# Designing a nanobody against a STAS/SEC14 domain-containing protein

Target, a STAS/SEC14 domain-containing protein from Alteromonadales: MKQHGSYQLELRDRTIIVRFTAAWNRETAESMCRDFLELAQTLAAKPWACLVDLRDWGLGGPEVMEPIFEVNHWCAANNQQFEAVVCSKQLQQFFIQQLHTALPNTESRFFETEAEALDWLNDKGFC

Starting nanobody binder, numbered sequentially along the chain: QVQLVESGGGLVQPRGSLRLSCAASGFTSSINFISWYRQAPGKEREMVSTIFIVLDITNYSDSVKGRFTISRDNAKNTVYLHMNSLKPEDTAVYYCNAWRGGESPWGQGTQVTVSS

Predicted structure:
Amino acid sequence: MKQHGSYQLELRDRTIIVRFTAAWNRETAESMCRDFLELAQTLAAKPWACLVDLRDWGLGGPEVMEPIFEVNHWCAANNQQFEAVVCSKQLQQFFIQQLHTALPNTESRFFETEAEALDWLNDKGFC
Amino acid sequence: QVQLVESGGGLVQPRGSLRLSCAASGFTSSINFISWYRQAPGKEREMVSTIFIVLDITNYSDSVKGRFTISRDNAKNTVYLHMNSLKPEDTAVYYCNAWRGGESPWGQGTQVTVSS
Repeated sequence: MKQHGSYQLELRDRTIIVRFTAAWNRETAESMCRDFLELAQTLAAKPWACLVDLRDWGLGGPEVMEPIFEVNHWCAANNQQFEAVVCSKQLQQFFIQQLHTALPNTESRFFETEAEALDWLNDKGFC
Repeated sequence: QVQLVESGGGLVQPRGSLRLSCAASGFTSSINFISWYRQAPGKEREMVSTIFIVLDITNYSDSVKGRFTISRDNAKNTVYLHMNSLKPEDTAVYYCNAWRGGESPWGQGTQVTVSS
């Protein structure tokens, strides 16, 4: 199937920044997961962090959760220490909180702006 | 509730090949991904390769890319590590590890020795 919605990935030192755009289907989630894992594998031996920008994200159905859930389990096993989430809607936050159940030892926090999220990560020694 | 048994290790000459097996038993339907790790004497355990069950993709460490292939046989609940072009620095105990929602069982390990 064709991808619906899009994403952007950027690596800044030991922080992965990912931005979600529009409504996703499973194909977009899987594509993001593959690209994310390619970056995260280079960081896996030592602590790293993630910033997830959801402000332009239109969500997805339940089928979007399965591949992301698998990646979150891998991240938990491979030294992800922090996750800053930038979101503008309660439903975005609720969706990501379900996925965070796979990240029990990763400290996560929600922000309204990217600047606040970056400040928090800088305070933890990242980005 | 998941047990992992590695097999297939042994002594092999440089540039030789070997196939390791990781046989899983018990409640295996909830496994998200399975990884091979290795540990040489005096070194930390390092990831070698991972197979992701949901995404149906594979990852490899840089040290083994192009030489090792991970695969699975779902009917046998077995993951394989096909090792080609073996080098003395591949000498280690190889372990498989499965991740299944909150637990991460390890096998006992299988020794691979590449003669120098």

All structures and binding outcomes here are computed predictions, not measurements.

## CDR2 and its neighbouring loops

Mutant 1 carries Ile34Val and Ile57Met. In the binder, Ile34 of CDR1 has no lasting target contact, while Ile57 of CDR2 rests against target Arg34. Which way does predicted affinity shift?

Result: Upward, and this mutant becomes the baseline. Met57 reaches target Leu37 as well as Arg34, and binder Asn32 and Thr50 now engage target Glu70 and Trp74 respectively. Methionine's longer reach may help, though Val34, still off the interface, could act indirectly.

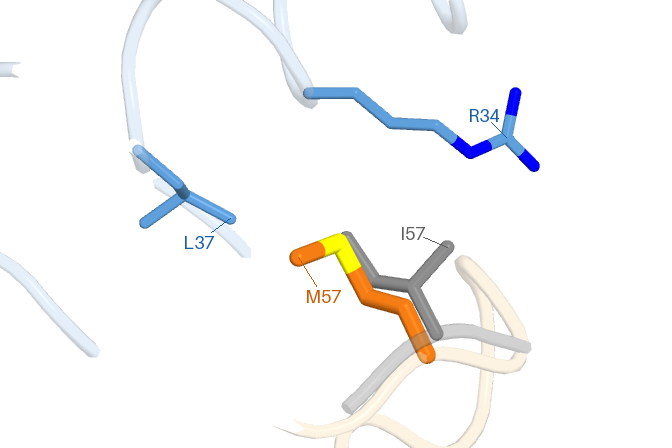
Ile57Met beside target Arg34 and Leu37, with the old side chain gray, the new one orange and target residues blue. Here and below, any dashes link polar atoms that lie close in one sampled model; some don't hold up in repeat predictions, and the text doesn't count them.

Mutant 2 carries Ile53Phe and Arg100Asp. Binder Ile53 hydrogen-bonds through its backbone to target Glu70; binder Arg100 has no regular partner. How is the bound state affected?

Result: It is predicted to be stabilised, and both substitutions join the baseline. Phe53 keeps the backbone bond, Asp100 stays unengaged, and binder Asn59 loses its hydrogen bond to target Gln41. These contacts do not explain the gain.

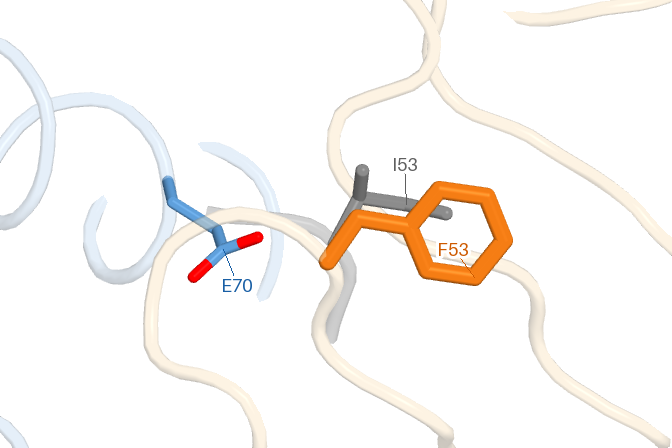
Ile53Phe beside target Glu70.

Mutant 3 carries Phe52Leu and Trp99Tyr. Binder Phe52 lies against target Leu37, Glu70 and Trp74; Trp99, in CDR3, touches and hydrogen-bonds to target His73. Is the pair affinity-enhancing, affinity-reducing or affinity-neutral?

Result: Strongly affinity-reducing in the prediction, so the baseline stays. Leu52 keeps the same neighbours, Tyr99 lacks the hydrogen bond, and binder Thr50 parts from target Trp74. Leucine may fill this site less well than an aromatic ring, but its effect is not isolated.

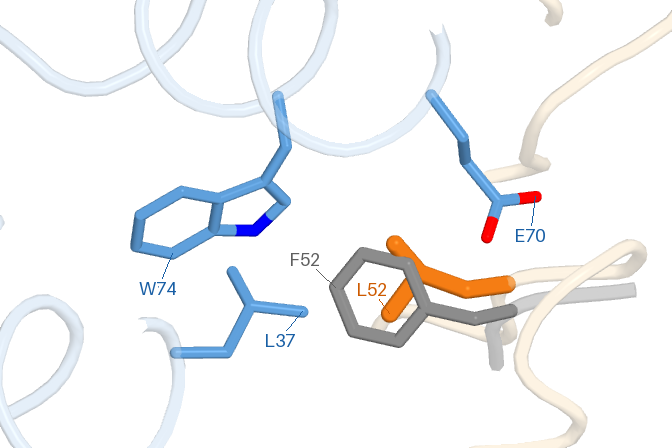
Phe52Leu among target Leu37, Glu70 and Trp74.

## CDR2 along the target helix from Glu30 to Gln41

Mutant 4 carries Met57Tyr and Asn59Val. Binder Met57 touches target Arg34 and Leu37, and binder Asn59 touches target Gln41. Is this predicted to be the better binder?

Result: Yes, predicted better, and it becomes the baseline. Tyr57 adds a hydrogen bond to target Glu38, which also forms a salt bridge with binder Lys65. Val59 meets target Leu37, Gln41 and Trp74, a largely nonpolar patch that probably suits valine better than an amide.

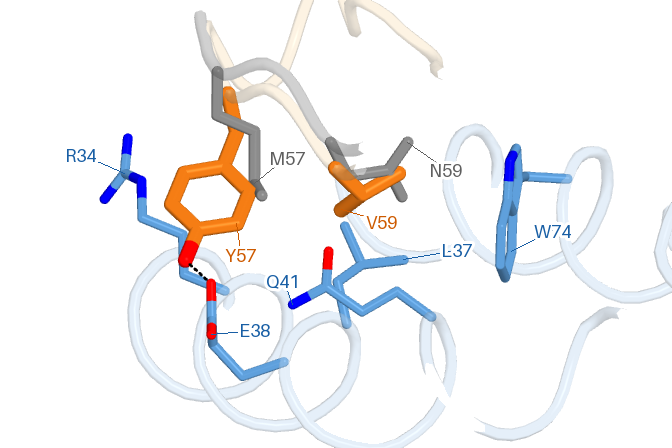
Met57Tyr and Asn59Val with target Arg34, Leu37, Glu38, Gln41 and Trp74.

Mutant 5 carries Leu55Arg and Tyr57His. Binder Leu55 nestles against target Glu30, Cys33 and Arg34; binder Tyr57 covers target Arg34, Leu37 and Glu38. Might it bind more poorly, or hold its own?

Result: Far poorer binding is expected, and neither substitution is kept. No reliable bound arrangement emerges, so contacts cannot be read. A long, charged arginine may not fit the leucine's niche.

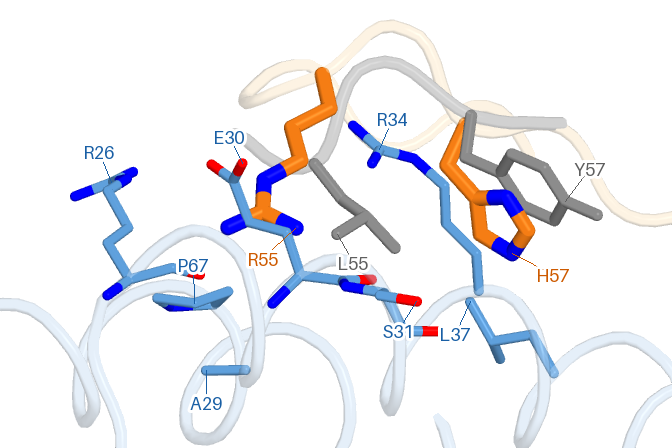
Leu55Arg and Tyr57His laid onto the baseline pose, near target Glu30, Arg34, Leu37 and Pro67.

Mutant 6 carries Tyr57Leu and Val59Leu. Binder Tyr57 hydrogen-bonds to target Glu38, and binder Val59 touches target Leu37, Gln41 and Trp74. In which direction does affinity move?

Result: Neither; predicted affinity is about unchanged, and the baseline stays. Leu57 gives up target Glu38, while Leu59 keeps valine's partners. This suggests that the tyrosine's hydrogen bond is dispensable.

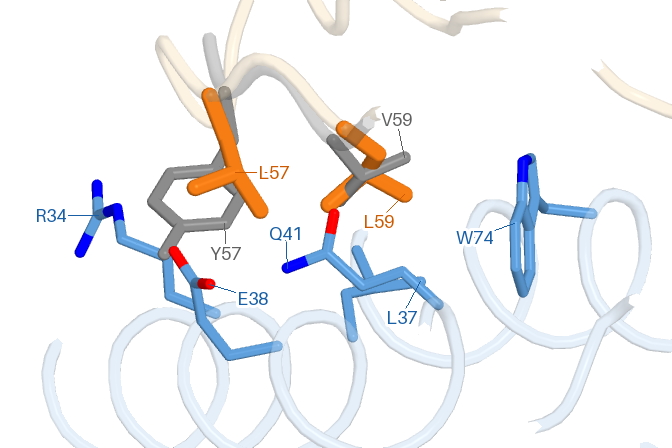
Tyr57Leu and Val59Leu with target Arg34, Leu37, Glu38, Gln41 and Trp74.

Mutant 7 carries Tyr57Ile and Val59Asn, replacing binder residues that both touch target Leu37. How would you characterise the impact on the bound state?

Result: It is destabilised in the model, and the pair is dropped. Ile57 touches only target Arg34, and Asn59 only target Gln41. Reduced nonpolar contact with target Leu37 and Trp74 is a plausible cause.

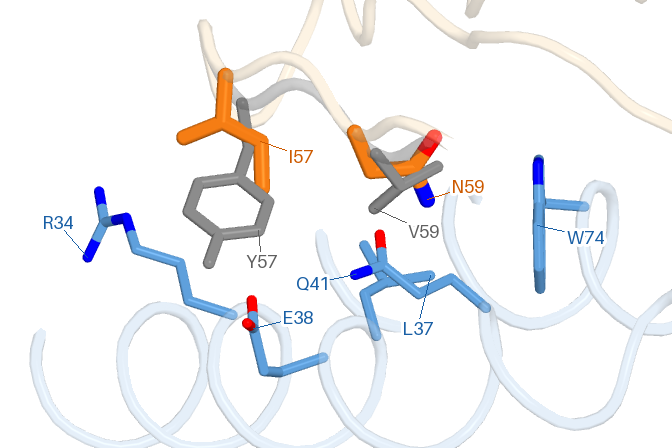
Tyr57Ile and Val59Asn with target Arg34, Leu37, Glu38, Gln41 and Trp74.

## Around target Glu70 and Trp74

Mutant 8 carries Val54Trp and Leu55Val. Binder Val54 touches target Glu66 and Glu70; binder Leu55 touches target Glu30, Cys33 and Arg34. Does the pair enhance, reduce or preserve affinity?

Result: It greatly reduces predicted affinity and is discarded. Trp54 loses target Glu66 and its backbone bond to target Glu70, while Val55 trades target Glu30 for Pro67. A bulky ring beside a shortened side chain may seat the loop badly.

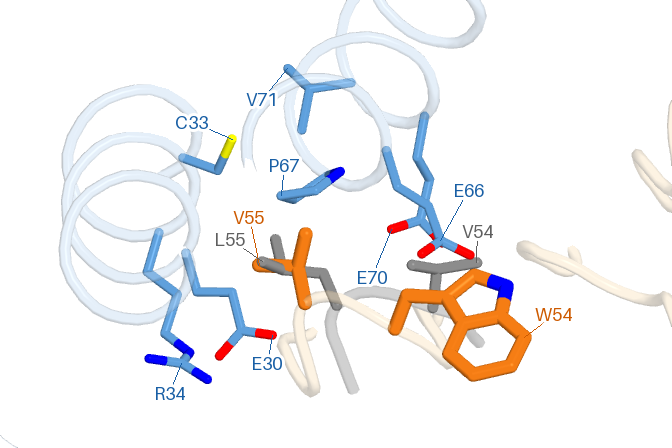
Val54Trp and Leu55Val with target Glu30, Cys33, Arg34, Glu66, Pro67 and Glu70.

Mutant 9 carries Asn32Lys and Tyr57Asp. Binder Asn32, in CDR1, touches target Glu70; binder Tyr57 spans target Arg34, Leu37 and Glu38. Is it predicted to outperform the baseline?

Result: No, predicted comparable, so the baseline stands. Lys32 still meets target Glu70, and Asp57 retains only target Arg34. Position 57 appears tolerant, unless the lysine offsets a loss.

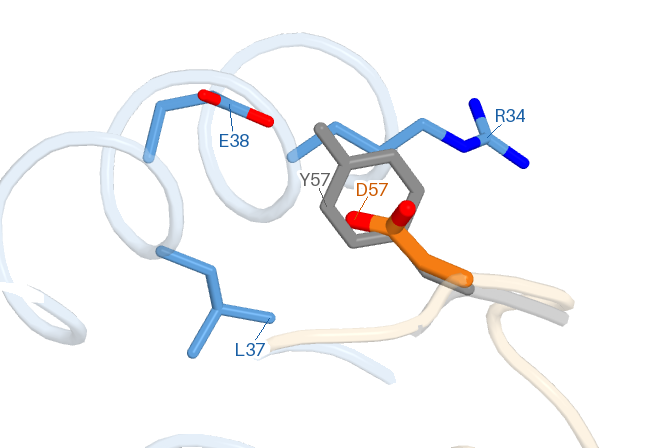
Tyr57Asp beside target Arg34, Leu37 and Glu38.

Mutant 10 carries Thr50Ile and Trp99Asp. Binder Thr50, in CDR2, touches and hydrogen-bonds to target Trp74; binder Trp99 leans on target His73. Should binding be poorer, similar or better?

Result: Much poorer binding is expected, and the baseline stays. Ile50 has no hydroxyl for that bond and only grazes target Gln41 and Trp74, while Asp99 still meets target His73. The missing hydroxyl may be responsible, as may the new charge.

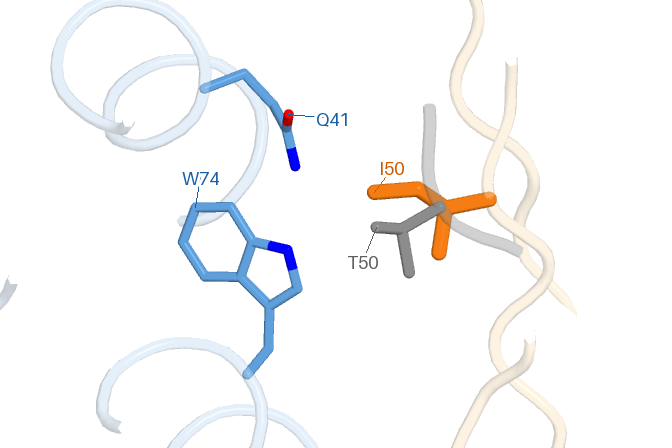
Thr50Ile near target Gln41 and Trp74.

Mutant 11 carries Tyr57Asn and Val59Arg. Binder Tyr57 lies along target Arg34, Leu37 and Glu38; binder Val59 meets target Leu37, Gln41 and Trp74. Which way does affinity go?

Result: Downward in the prediction, so neither is retained. Asn57 just brushes target Arg34. Arg59 bonds to that residue's backbone and takes over the salt bridge to target Glu38 from binder Lys65, but loses target Trp74. The new polar links apparently cannot replace the lost packing.

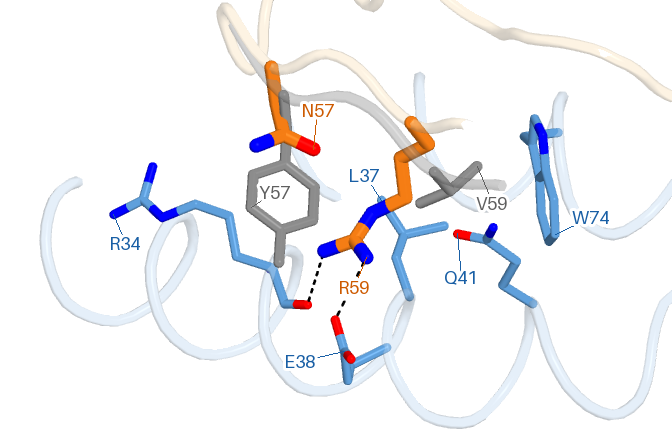
Tyr57Asn and Val59Arg with target Arg34, Leu37, Glu38, Gln41 and Trp74.

Mutant 12 carries Phe52Tyr and Phe53Leu. Binder Phe52 contacts target Leu37, Glu70 and Trp74, and the backbone of binder Phe53 bonds to that glutamate. Is this the better predicted binder?

Result: No, predicted worse, and it is set aside. The nanobody adopts a different pose, with Tyr52 against target Leu91 and Phe94 and Leu53 disengaged. The original site may have no room for tyrosine's hydroxyl, though Leu53 could also alter the loop.

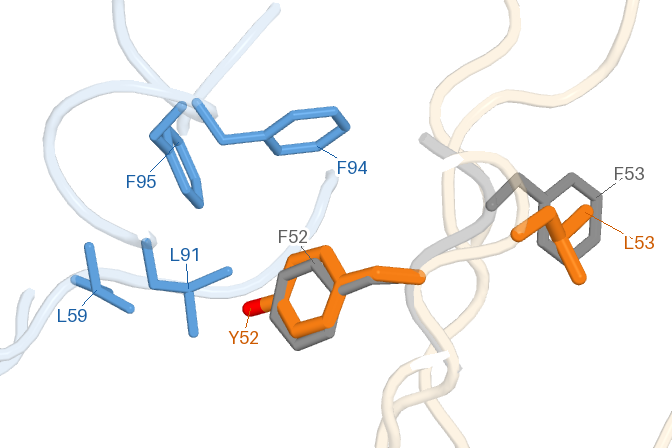
Phe52Tyr and Phe53Leu near target Leu59, Leu91, Phe94 and Phe95, with the baseline binder laid onto the new pose.

## CDR1 and CDR2 across the target helices

Mutant 13 carries Asn32Arg and Val59Pro. Binder Asn32 touches target Glu70; binder Val59 touches target Leu37, Gln41 and Trp74. How would you categorise the effect on affinity?

Result: Predicted affinity-neutral, leaving the baseline in place. Arg32 forms a salt bridge with target Glu70 as binder Val54 lets go of it, perhaps an even trade. Pro59 loses target Leu37 but keeps a nonpolar surface against target Gln41 and Trp74.

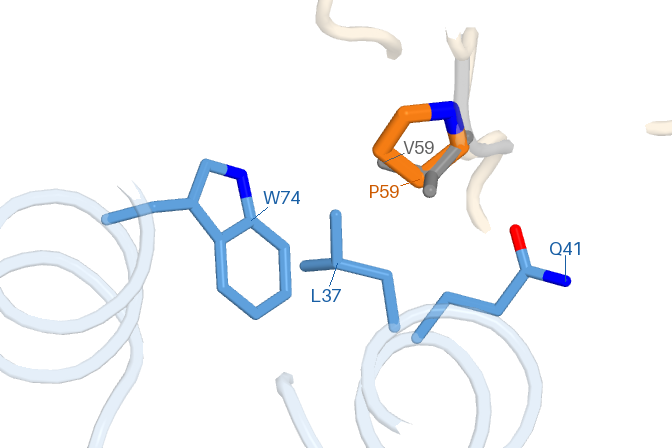
Val59Pro with target Leu37, Gln41 and Trp74.

Mutant 14 carries Phe33Trp and Val59Asn. Binder Phe33, in CDR1, sits against target His73 and Trp74, sharing the latter with binder Val59. Is better binding predicted?

Result: No, it is predicted worse and not kept. Trp33 adds target Ala77, but Asn59 loses target Leu37 and Trp74, and binder Lys65 loses its salt bridge. The parallel with mutant 7 points to Asn59 without isolating it.

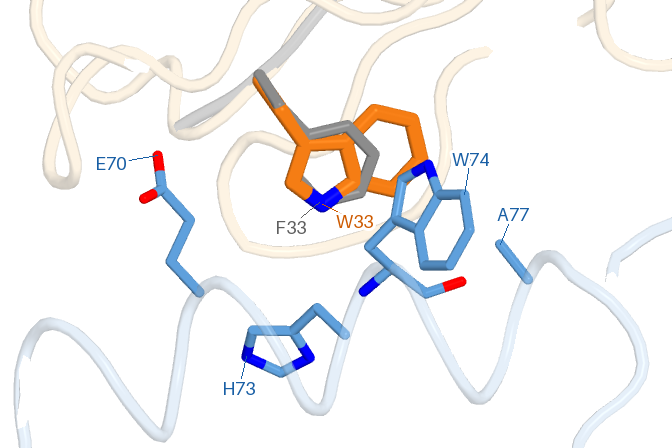
Phe33Trp with target Glu70, His73, Trp74 and Ala77.

Mutant 15 carries Asn32Arg and Leu55Asn. Binder Asn32 meets target Glu70; binder Leu55 meets target Glu30, Cys33 and Arg34. Might binding weaken, hold or strengthen?

Result: Far weaker binding is expected, and the baseline stays. The model finds no trustworthy placement for the nanobody. Since Arg32 is tolerated in mutant 13, the polar Asn55 is the likelier cause.

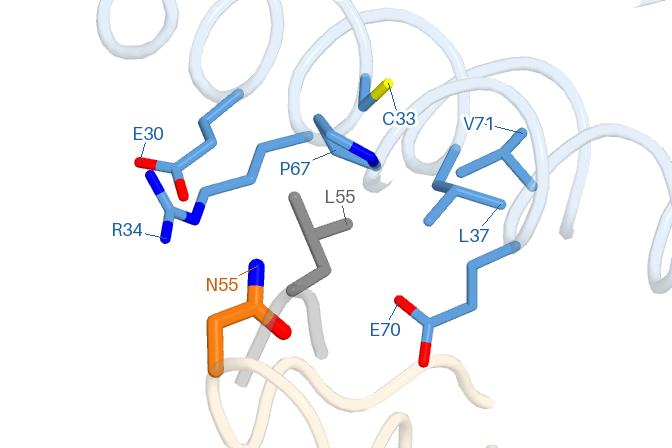
Leu55Asn laid onto the baseline pose, near target Glu30, Cys33, Arg34, Pro67 and Val71.

## CDR2 and the CDR3 contact at target His73

Mutant 16 carries Leu55Met and Trp99Pro. Binder Leu55 lies against target Glu30, Cys33 and Arg34, and binder Trp99 against target His73. In which direction does affinity shift?

Result: Neither; predicted affinity is similar, and the baseline is retained. Met55 contacts target Cys33, Pro67 and Val71, suggesting that a flexible hydrophobic chain can replace leucine. Pro99 touches target Ala77, while the backbone of binder Gly101 bonds to target His73.

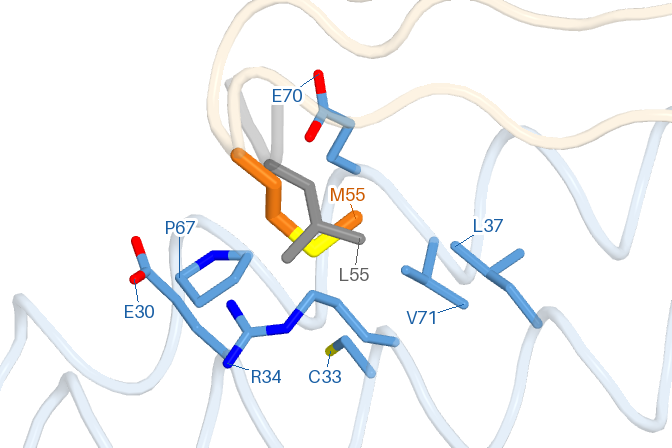
Leu55Met with target Glu30, Cys33, Arg34, Pro67 and Val71.

Mutant 17 carries Thr50Ser and Trp99Ile. Binder Thr50 touches and hydrogen-bonds to target Trp74; binder Trp99 contacts target His73. What happens to the bound state?

Result: Its predicted stability is essentially unaltered, and the baseline stays. Ser50 preserves the hydrogen bond, and Ile99 still touches target His73. Set beside mutant 10, this suggests that the hydroxyl matters more than threonine's methyl group.

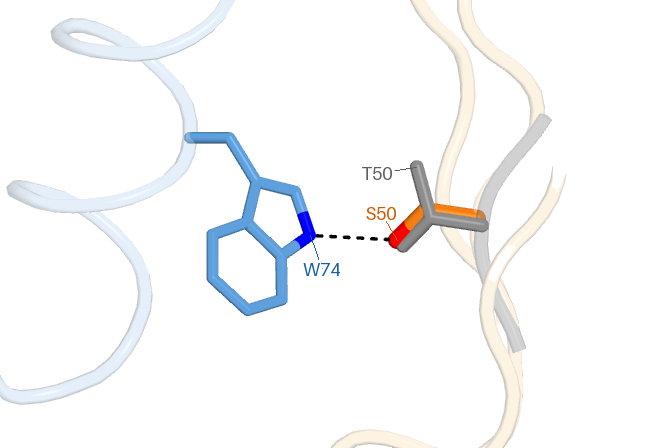
Thr50Ser beside target Trp74.

## The whole interface

The best design is mutant 4, predicted to bind far better than the start. It carries Ile34Val, Ile53Phe, Ile57Tyr, Asn59Val and Arg100Asp, and its interface is modelled with confidence.

Final sequence: QVQLVESGGGLVQPRGSLRLSCAASGFTSSINFVSWYRQAPGKEREMVSTIFFVLDYTVYSDSVKGRFTISRDNAKNTVYLHMNSLKPEDTAVYYCNAWDGGESPWGQGTQVTVSS

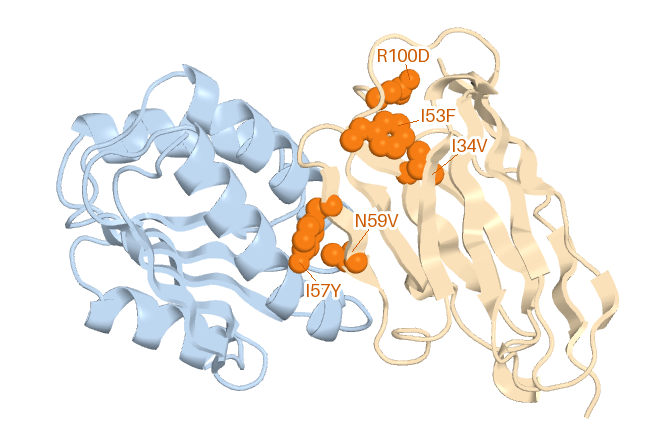
The final complex, with the target pale blue, the binder pale orange and side chains that differ from the start as orange spheres.

The predictions favour a binder whose CDR2 covers the nonpolar surface around target Cys33, Leu37 and Trp74, while the backbone of binder residues 53 to 55 hydrogen-bonds to target Glu70. Binder Phe33 flanks this core at target His73 and Trp74, and framework residues add polar contacts.

Because substitutions come in pairs, individual preferences are inferences. On the binder, they point to a small hydroxyl-bearing residue at 50, phenylalanine at 52, leucine or methionine at 55, and a nonpolar residue such as valine, leucine or proline at 59. Positions 32, 57 and 99 appear more permissive.

The predictions argue against polar or shortened side chains at 55, and against asparagine or arginine at 59. Replacing Phe52, removing the hydroxyl at 50 and adding bulk at 54 also look risky. An added salt bridge seems a poor reason to give up well-fitted nonpolar contact.